# Nanobody mutations at a mixed nonpolar and acidic site on HicB

The site on this HicB family protein from Cyanophyceae poses a mixed chemical problem. Aliphatic and aromatic side chains lie among numerous carboxylates, next to a strand with accessible backbone groups. A binder must cover the nonpolar surface while compensating the polar groups it removes from water. All structures and binding effects described here are computational predictions, with no experimental measurements behind them.

Target: MLTYKGYTGNIEIDLDTGILFGRVLDIKDVITFQGQTVEEARQEFYNSIDDYLEFCEELGETPEQPLADQLTFQKTP

Starting nanobody (VHH, 125 residues): QVQLQESGGGLVQAGGSLRLSCAASGHTISNLNVGWFRQAPGKEREFVGAIAWIGGITSYADSVKDRFTISRDNAKNTVYLEMNNLKPEDTAVYYCAANDGLSFFLRFPSAYDYWGQGTQVTVSS

Folding the sequences together gives this model.
Amino acid sequence: MLTYKGYTGNIEIDLDTGILFGRVLDIKDVITFQGQTVEEARQEFYNSIDDYLEFCEELGETPEQPLADQLTFQKTP
Amino acid sequence: QVQLQESGGGLVQAGGSLRLSCAASGHTISNLNVGWFRQAPGKEREFVGAIAWIGGITSYADSVKDRFTISRDNAKNTVYLEMNNLKPEDTAVYYCAANDGLSFFLRFPSAYDYWGQGTQVTVSS
Repeated sequence: MLTYKGYTGNIEIDLDTGILFGRVLDIKDVITFQGQTVEEARQEFYNSIDDYLEFCEELGETPEQPLADQLTFQKTP
Repeated sequence: QVQLQESGGGLVQAGGSLRLSCAASGHTISNLNVGWFRQAPGKEREFVGAIAWIGGITSYADSVKDRFTISRDNAKNTVYLEMNNLKPEDTAVYYCAANDGLSFFLRFPSAYDYWGQGTQVTVSS
């Protein structure tokens, strides 16, 4: 399980190619990354999160937060 | 280098179905992340759906979820967008787009390096 700036990601192996790949978990947007080594895949996970945050800023969109923010919005005591 | 050509657009009655094709040349589709976007008159281009080449991961806009399906046929070097239960608000020019990078943000147009010319879909009420 990869973590970066509050986001988590998985890593899997594509058995046909030997490529390591994954996606960012617990958000609606689909963000994927890959690498030929664990170090490359981890770096691409970091890059994907940094790029996602930058893109949201450029568009004036609020980045999705993992699951905890959804529970906060459902109820305000 | 990579060229994408959409086909299969046309006029259809509401409730009907169409299948769009995105044929690639200059690259094998099996190594491309492919997305579909659409632009209605007077509106911004919006995300429809996409398929990542590795892992078979797909994503769809909420407005088309459960009505549209993306599939890939590597033998024909083509990605399909199957559109069912079409509504007048689906009327737009539909574009396919592709990227071959190591990181991929399926929803964002800036993530795609190659774009087709578009095919018109018109849904009459």

Both chains are numbered sequentially, without an antibody scheme. Initially, binder CDR2 rests on the target's strands, while CDR3 pairs with the backbone of target Val30, Thr32 and Gln34 and extends over a helix. Each mutant is built on, and compared with, the baseline, the best design up to that point.

## W53K/L102K

The binder is altered by W53K/L102K. Its predicted grip on the target stays about as it was. Binder Trp53 packs on target Ile19 and Gln34, whereas Lys53 finds no stable partner. Binder Lys102 gives up leucine's backbone hydrogen bond to target Gln34 and only grazes target Thr32 and Glu44. The contacts do not explain why these losses cost so little. The baseline is unchanged.

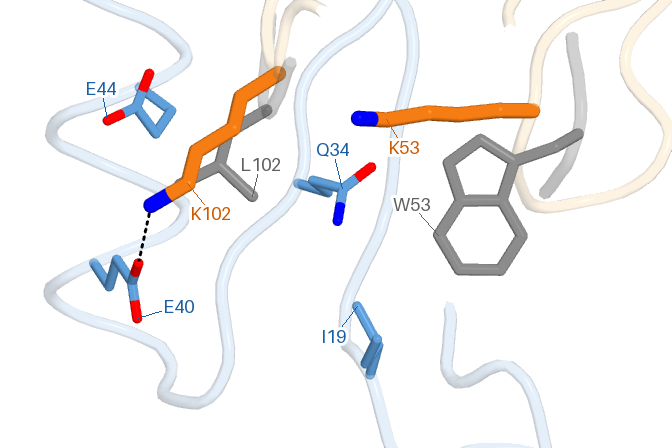
L102K and W53K near target Ile19, Gln34, Glu40 and Glu44, with old side chains gray, new ones orange and target residues blue. Only one of the repeated predictions is pictured each time, with dashes for its possible hydrogen bonds; the text follows the consensus of the predictions, so the two can differ.

## L102R/S110G

Here L102R/S110G keeps predicted binding roughly steady. Binder Arg102 makes no lasting contact, and Gly110, like the serine, merely brushes target Phe55. Binder Arg107 also loses its salt bridge to target Glu61. Again the lost contacts have no evident net cost, and neither mutation is retained.

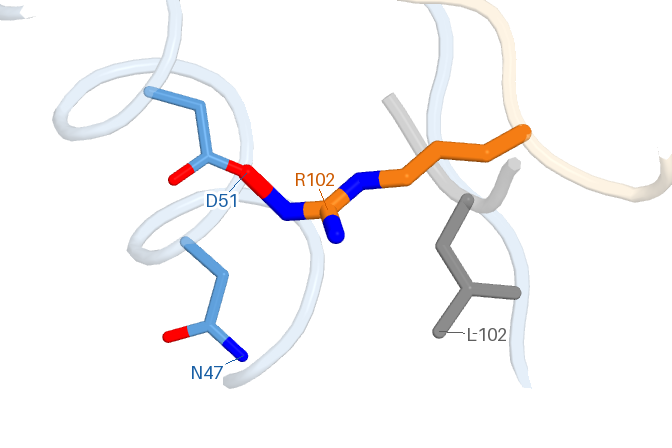
L102R near target Asn47 and Asp51, with the old binder overlaid on the new pose.

## T58L/F105L

Once T58L/F105L is introduced, the nanobody becomes a much tighter binder in the model. Binder Leu105 keeps phenylalanine's contacts with target Ile31, Ser48 and Asp51 and adds target Tyr52 and Phe55. Binder Phe108 gains target Asp29 and Cys56, and binder Leu102 gains target Glu40. Leucine may fit better than a rigid ring between strand and helix. Binder Leu58 has no stable contact, but its contribution is not isolated. This mutant becomes the baseline.

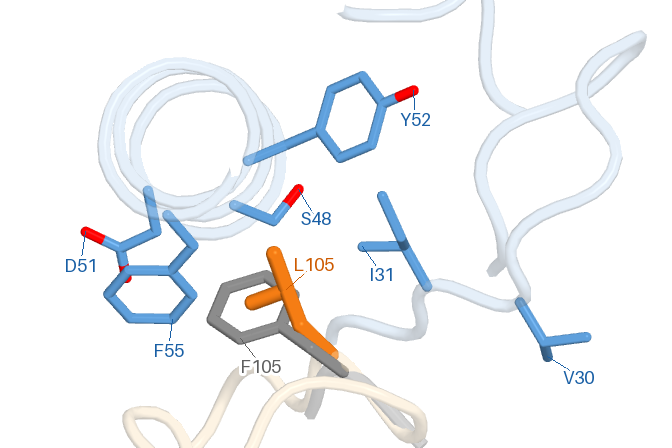
F105L among target Val30, Ile31, Ser48, Asp51, Tyr52 and Phe55.

## L102V/L106I

For binding to the target, L102V/L106I is predicted to be harmful. Both binder positions keep their backbone hydrogen bonds, and Ile106 packs on target Val30 as leucine does. The shorter binder Val102 no longer reaches target Glu40. Reduced packing, or two β-branched residues constraining the loop, could account for the decline. The baseline stands.

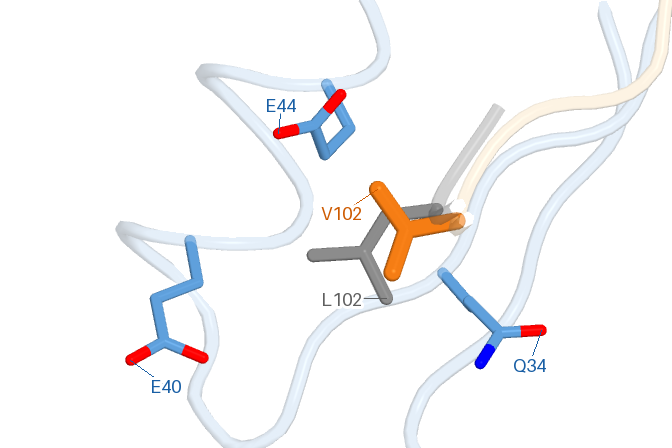
L102V beside target Gln34, Glu40 and Glu44.

## A52G/F108V

The binder is altered by A52G/F108V. Its modelled grip is thereby greatly loosened. Binder Phe108 covers target Asp29, Tyr52, Phe55, Cys56 and Leu59, of which valine reaches only Phe55. Binder Gly52 loses a marginal contact with target Thr32, and binder Ser110 loses its hydrogen bond to target Glu58. Uncovering the hydrophobic helix face is the likeliest cause. Both mutations are discarded.

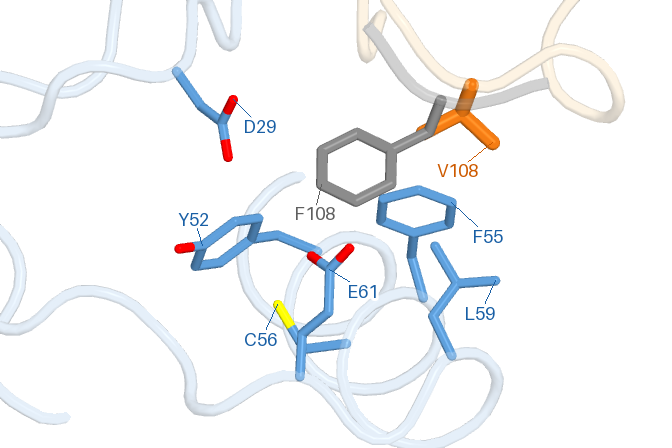
F108V with target Asp29, Tyr52, Phe55, Cys56, Leu59 and Glu61.

## I57F/L102R

Here I57F/L102R sharply lowers predicted binding. Binder Phe57 spreads from target Thr32 onto Phe21, Gly22 and Arg23. Binder Arg102 exchanges its backbone bond with target Gln34 for salt bridges to target Glu44 and Asp51. The pose shifts, binder Ser103 replaces Phe104 in pairing with target Thr32, and binder Leu105 leaves target Ile31. The new ion pairs apparently cannot offset this altered strand pairing, so the baseline is kept.

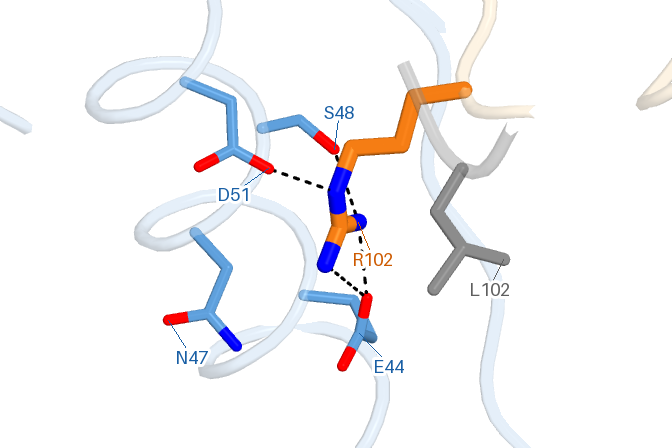
L102R near target Glu44, Asn47, Ser48 and Asp51, with the old binder overlaid on the new pose.

## G101H/L105R

Once G101H/L105R is introduced, the nanobody is predicted to be a far weaker binder. No reliable pose emerges, so new contacts cannot be assigned. Arginine would put a charge where binder Leu105 meets target Ile31, Tyr52 and Phe55, while histidine adds bulk where binder Gly101 grazes target Gln34. Either could be disruptive, and neither is retained.

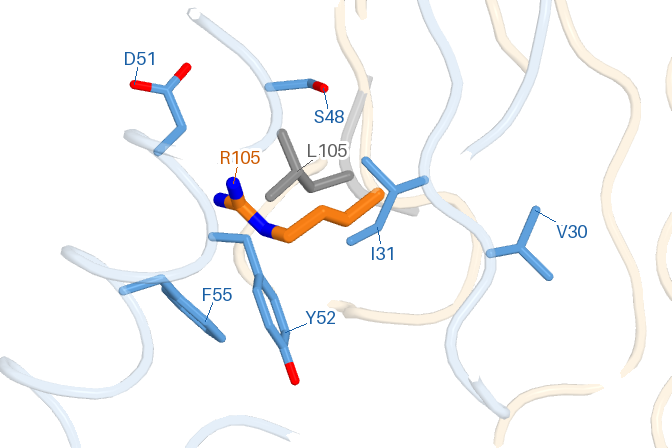
L105R with target Val30, Ile31, Ser48, Asp51, Tyr52 and Phe55.

## W53A/L102S

For predicted binding, W53A/L102S is very harmful. Binder Ala53 loses target Ile19, and binder Ser102 loses all of leucine's contacts with target Gln34, Glu40 and Glu44. Lysines at these positions also shed contacts, with little effect, but in the starting design. The improved baseline may depend more on this packing, and it remains in place.

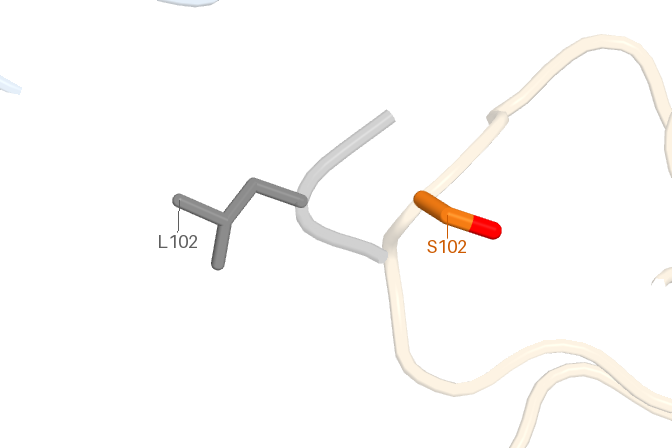
L102S with the old binder overlaid on the new pose and no target residue near enough to draw.

## L105M/S110W

The binder is altered by L105M/S110W. Its computed grip is thereby much weakened. Binder Met105 keeps target Ile31, Asp51 and Tyr52 but loses Ser48 and Phe55. Binder Trp110 packs on target Phe55 without serine's hydrogen bond to target Glu58, and binder Phe108 loses target Asp29 and Cys56. Greater hydrophobic bulk seems no substitute for fit, and the mutant is set aside.

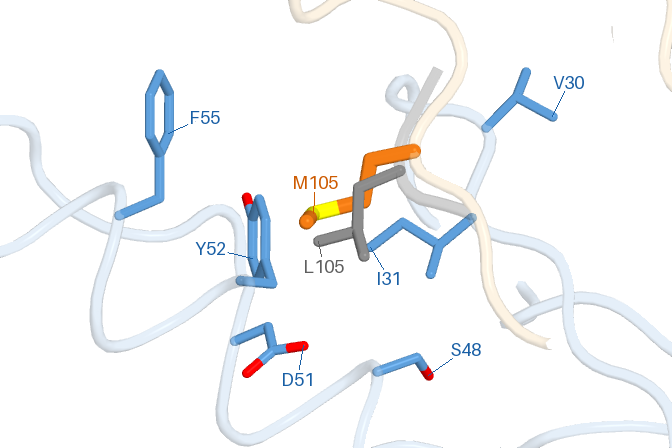
L105M among target Val30, Ile31, Ser48, Asp51, Tyr52 and Phe55.

## I54Y/G101L

Here I54Y/G101L strongly lowers modelled binding. Binder Tyr54 preserves isoleucine's packing on target Asp14, Ile19 and Phe21, adds target Gln34, and hydrogen-bonds to target Asp14 and Thr17. Binder Leu101 has no stable contact. These contacts do not explain the decline, although replacing glycine may strain CDR3, which would also fit the G101H mutant. The baseline is unchanged.

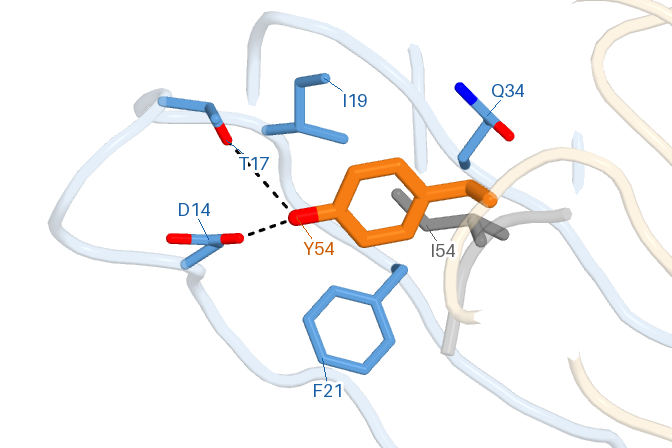
I54Y beside target Asp14, Thr17, Ile19, Phe21 and Gln34.

## A52V/S110R

Once A52V/S110R is introduced, the nanobody becomes a tighter binder in the prediction. Binder Val52 packs on target Thr32, which alanine only grazes. Binder Arg110 stays against target Phe55 and replaces serine's hydrogen bond with salt bridges to target Glu54 and Glu58. A long cationic side chain plausibly suits this acidic rim, though either mutation may contribute. Both enter the baseline.

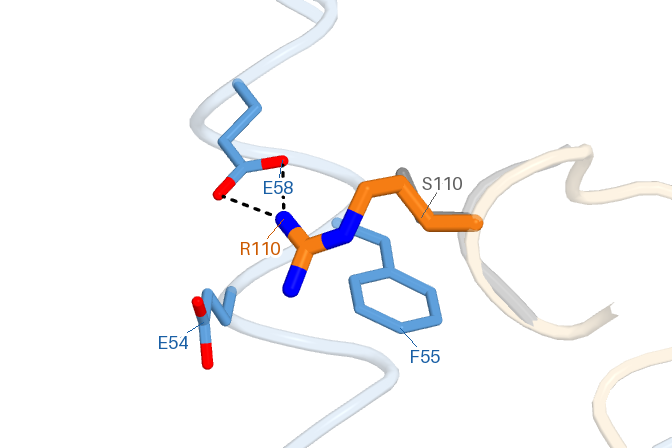
S110R with target Glu54, Phe55 and Glu58.

## L102Y/S103L

For binding to the target, L102Y/S103L is computed to be highly detrimental. Binder Tyr102 loses the backbone bond to target Gln34 and settles on target Phe33, Glu44 and Ser48. Binder Leu103 leaves target Phe33 and Ser48 and hydrogen-bonds to target Thr32, while binder Leu105 loses target Ile31 and Ser48. The bulkier pair appears to displace the loop and is not kept.

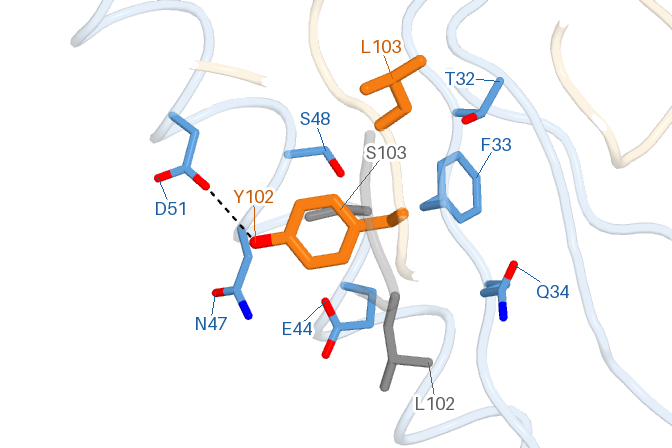
L102Y and S103L with target Thr32, Phe33, Gln34, Glu44, Asn47, Ser48 and Asp51.

## I54R/F108Y

The binder is altered by I54R/F108Y. Its predicted hold is thereby greatly loosened. Binder Arg54 adds a salt bridge to target Asp14 and hydrogen bonds to target Thr17 and Gln34. Binder Tyr108 hydrogen-bonds to target Asp29 but loses target Cys56, and binder Trp53, Ser59 and Arg107 each lose packing. The polar bonds may not repay the cost of desolvation at two hydrophobic patches. The baseline stands.

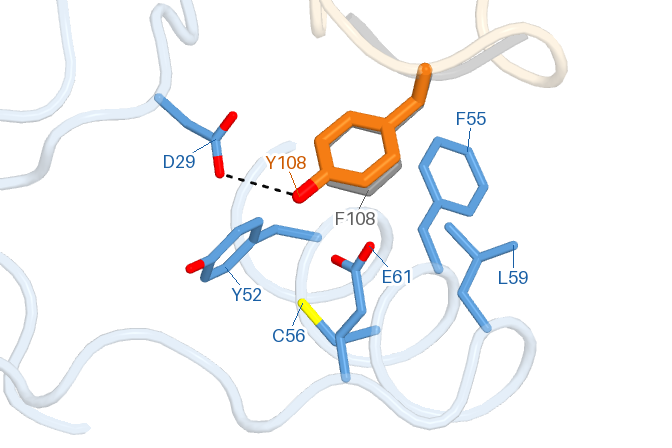
F108Y with target Asp29, Tyr52, Phe55, Cys56, Leu59 and Glu61.

## S103K/L106P

Here S103K/L106P raises predicted binding. Binder Lys103 gives up serine's contact with target Phe33, lies along target Asn47 and Ser48, and forms a salt bridge to target Asp51. Binder Pro106 still packs on target Val30 but, lacking an amide hydrogen, loses the backbone bond. Charge pairing, a stiffer loop or both may outweigh that loss. Binder Trp53 also gains target Thr17, and binder Ile54 gains target Gln34. This mutant becomes the baseline.

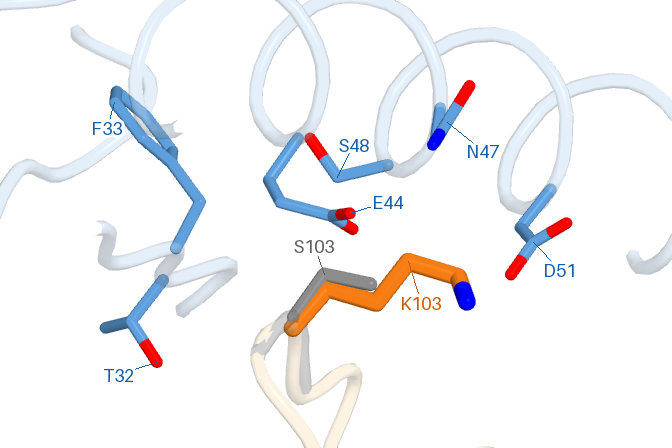
S103K near target Thr32, Phe33, Glu44, Asn47, Ser48 and Asp51.

## F108D/A111V

Once F108D/A111V is introduced, the nanobody is expected to be a weaker binder. Binder Asp108 retains only target Phe55, releasing Tyr52, Cys56 and Leu59, and binder Val111 loses alanine's faint contact with target Phe55. A short carboxylate probably suits neither this hydrophobic patch nor its acidic surroundings. Neither mutation is retained.

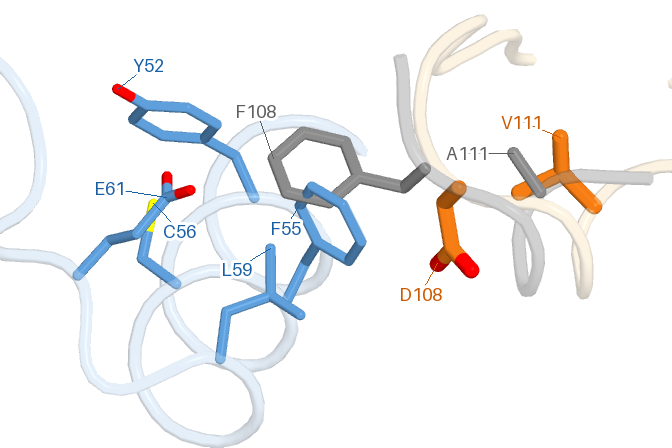
F108D and A111V with target Tyr52, Phe55, Cys56, Leu59 and Glu61.

## P106V/R110K

For predicted binding, P106V/R110K is essentially inconsequential. Binder Val106 restores the backbone bond to target Val30. Binder Lys110 keeps target Phe55 and the salt bridge to Glu58 but loses Glu54. The effects may cancel, or both may be small. The baseline is kept.

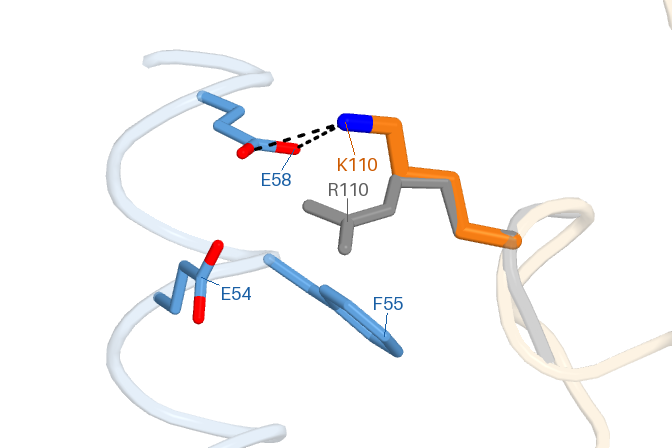
R110K beside target Glu54, Phe55 and Glu58.

## Final design and requirements of the site

The best design carries A52V/T58L/S103K/F105L/L106P/S110R. It has a confidently modelled interface and is predicted to bind far better than the starting nanobody.

Final sequence: QVQLQESGGGLVQAGGSLRLSCAASGHTISNLNVGWFRQAPGKEREFVGAIVWIGGILSYADSVKDRFTISRDNAKNTVYLEMNNLKPEDTAVYYCAANDGLKFLPRFPRAYDYWGQGTQVTVSS

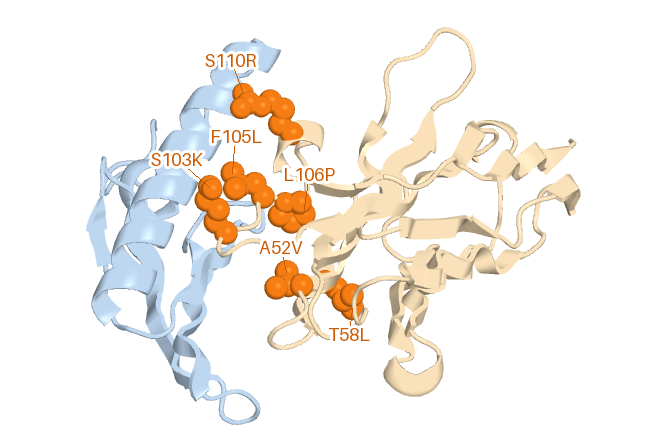
The final complex, with the target pale blue, the binder pale orange and side chains that differ from the start as orange spheres.

Because mutations come in pairs, individual preferences remain inferences. The predictions favor a hydrophobic center, with binder Leu105 between target Ile31, Tyr52 and Phe55, and binder Phe108 over target Tyr52, Phe55, Cys56 and Leu59. They also favor preserving the backbone bonds from binder Leu102 and Phe104 to target Gln34 and Thr32, whereas the bond at binder position 106 appears dispensable. In CDR2, nonpolar Val52, Trp53, Ile54 and Ile57 cover the patch formed by target Ile19, Phe21 and Thr32.

Long cationic side chains are favored at the acidic rim, where binder Lys103 meets target Asp51, Arg107 meets target Asp29 and Glu61, and Arg110, or perhaps lysine, meets target Glu58. The predictions argue against charge at binder positions 105 and 108, shrinking Phe108, enlarging Gly101, and replacing Leu102 once Leu105 is present. Extra salt bridges and hydrogen bonds are not favored when they come at the expense of central packing or strand register.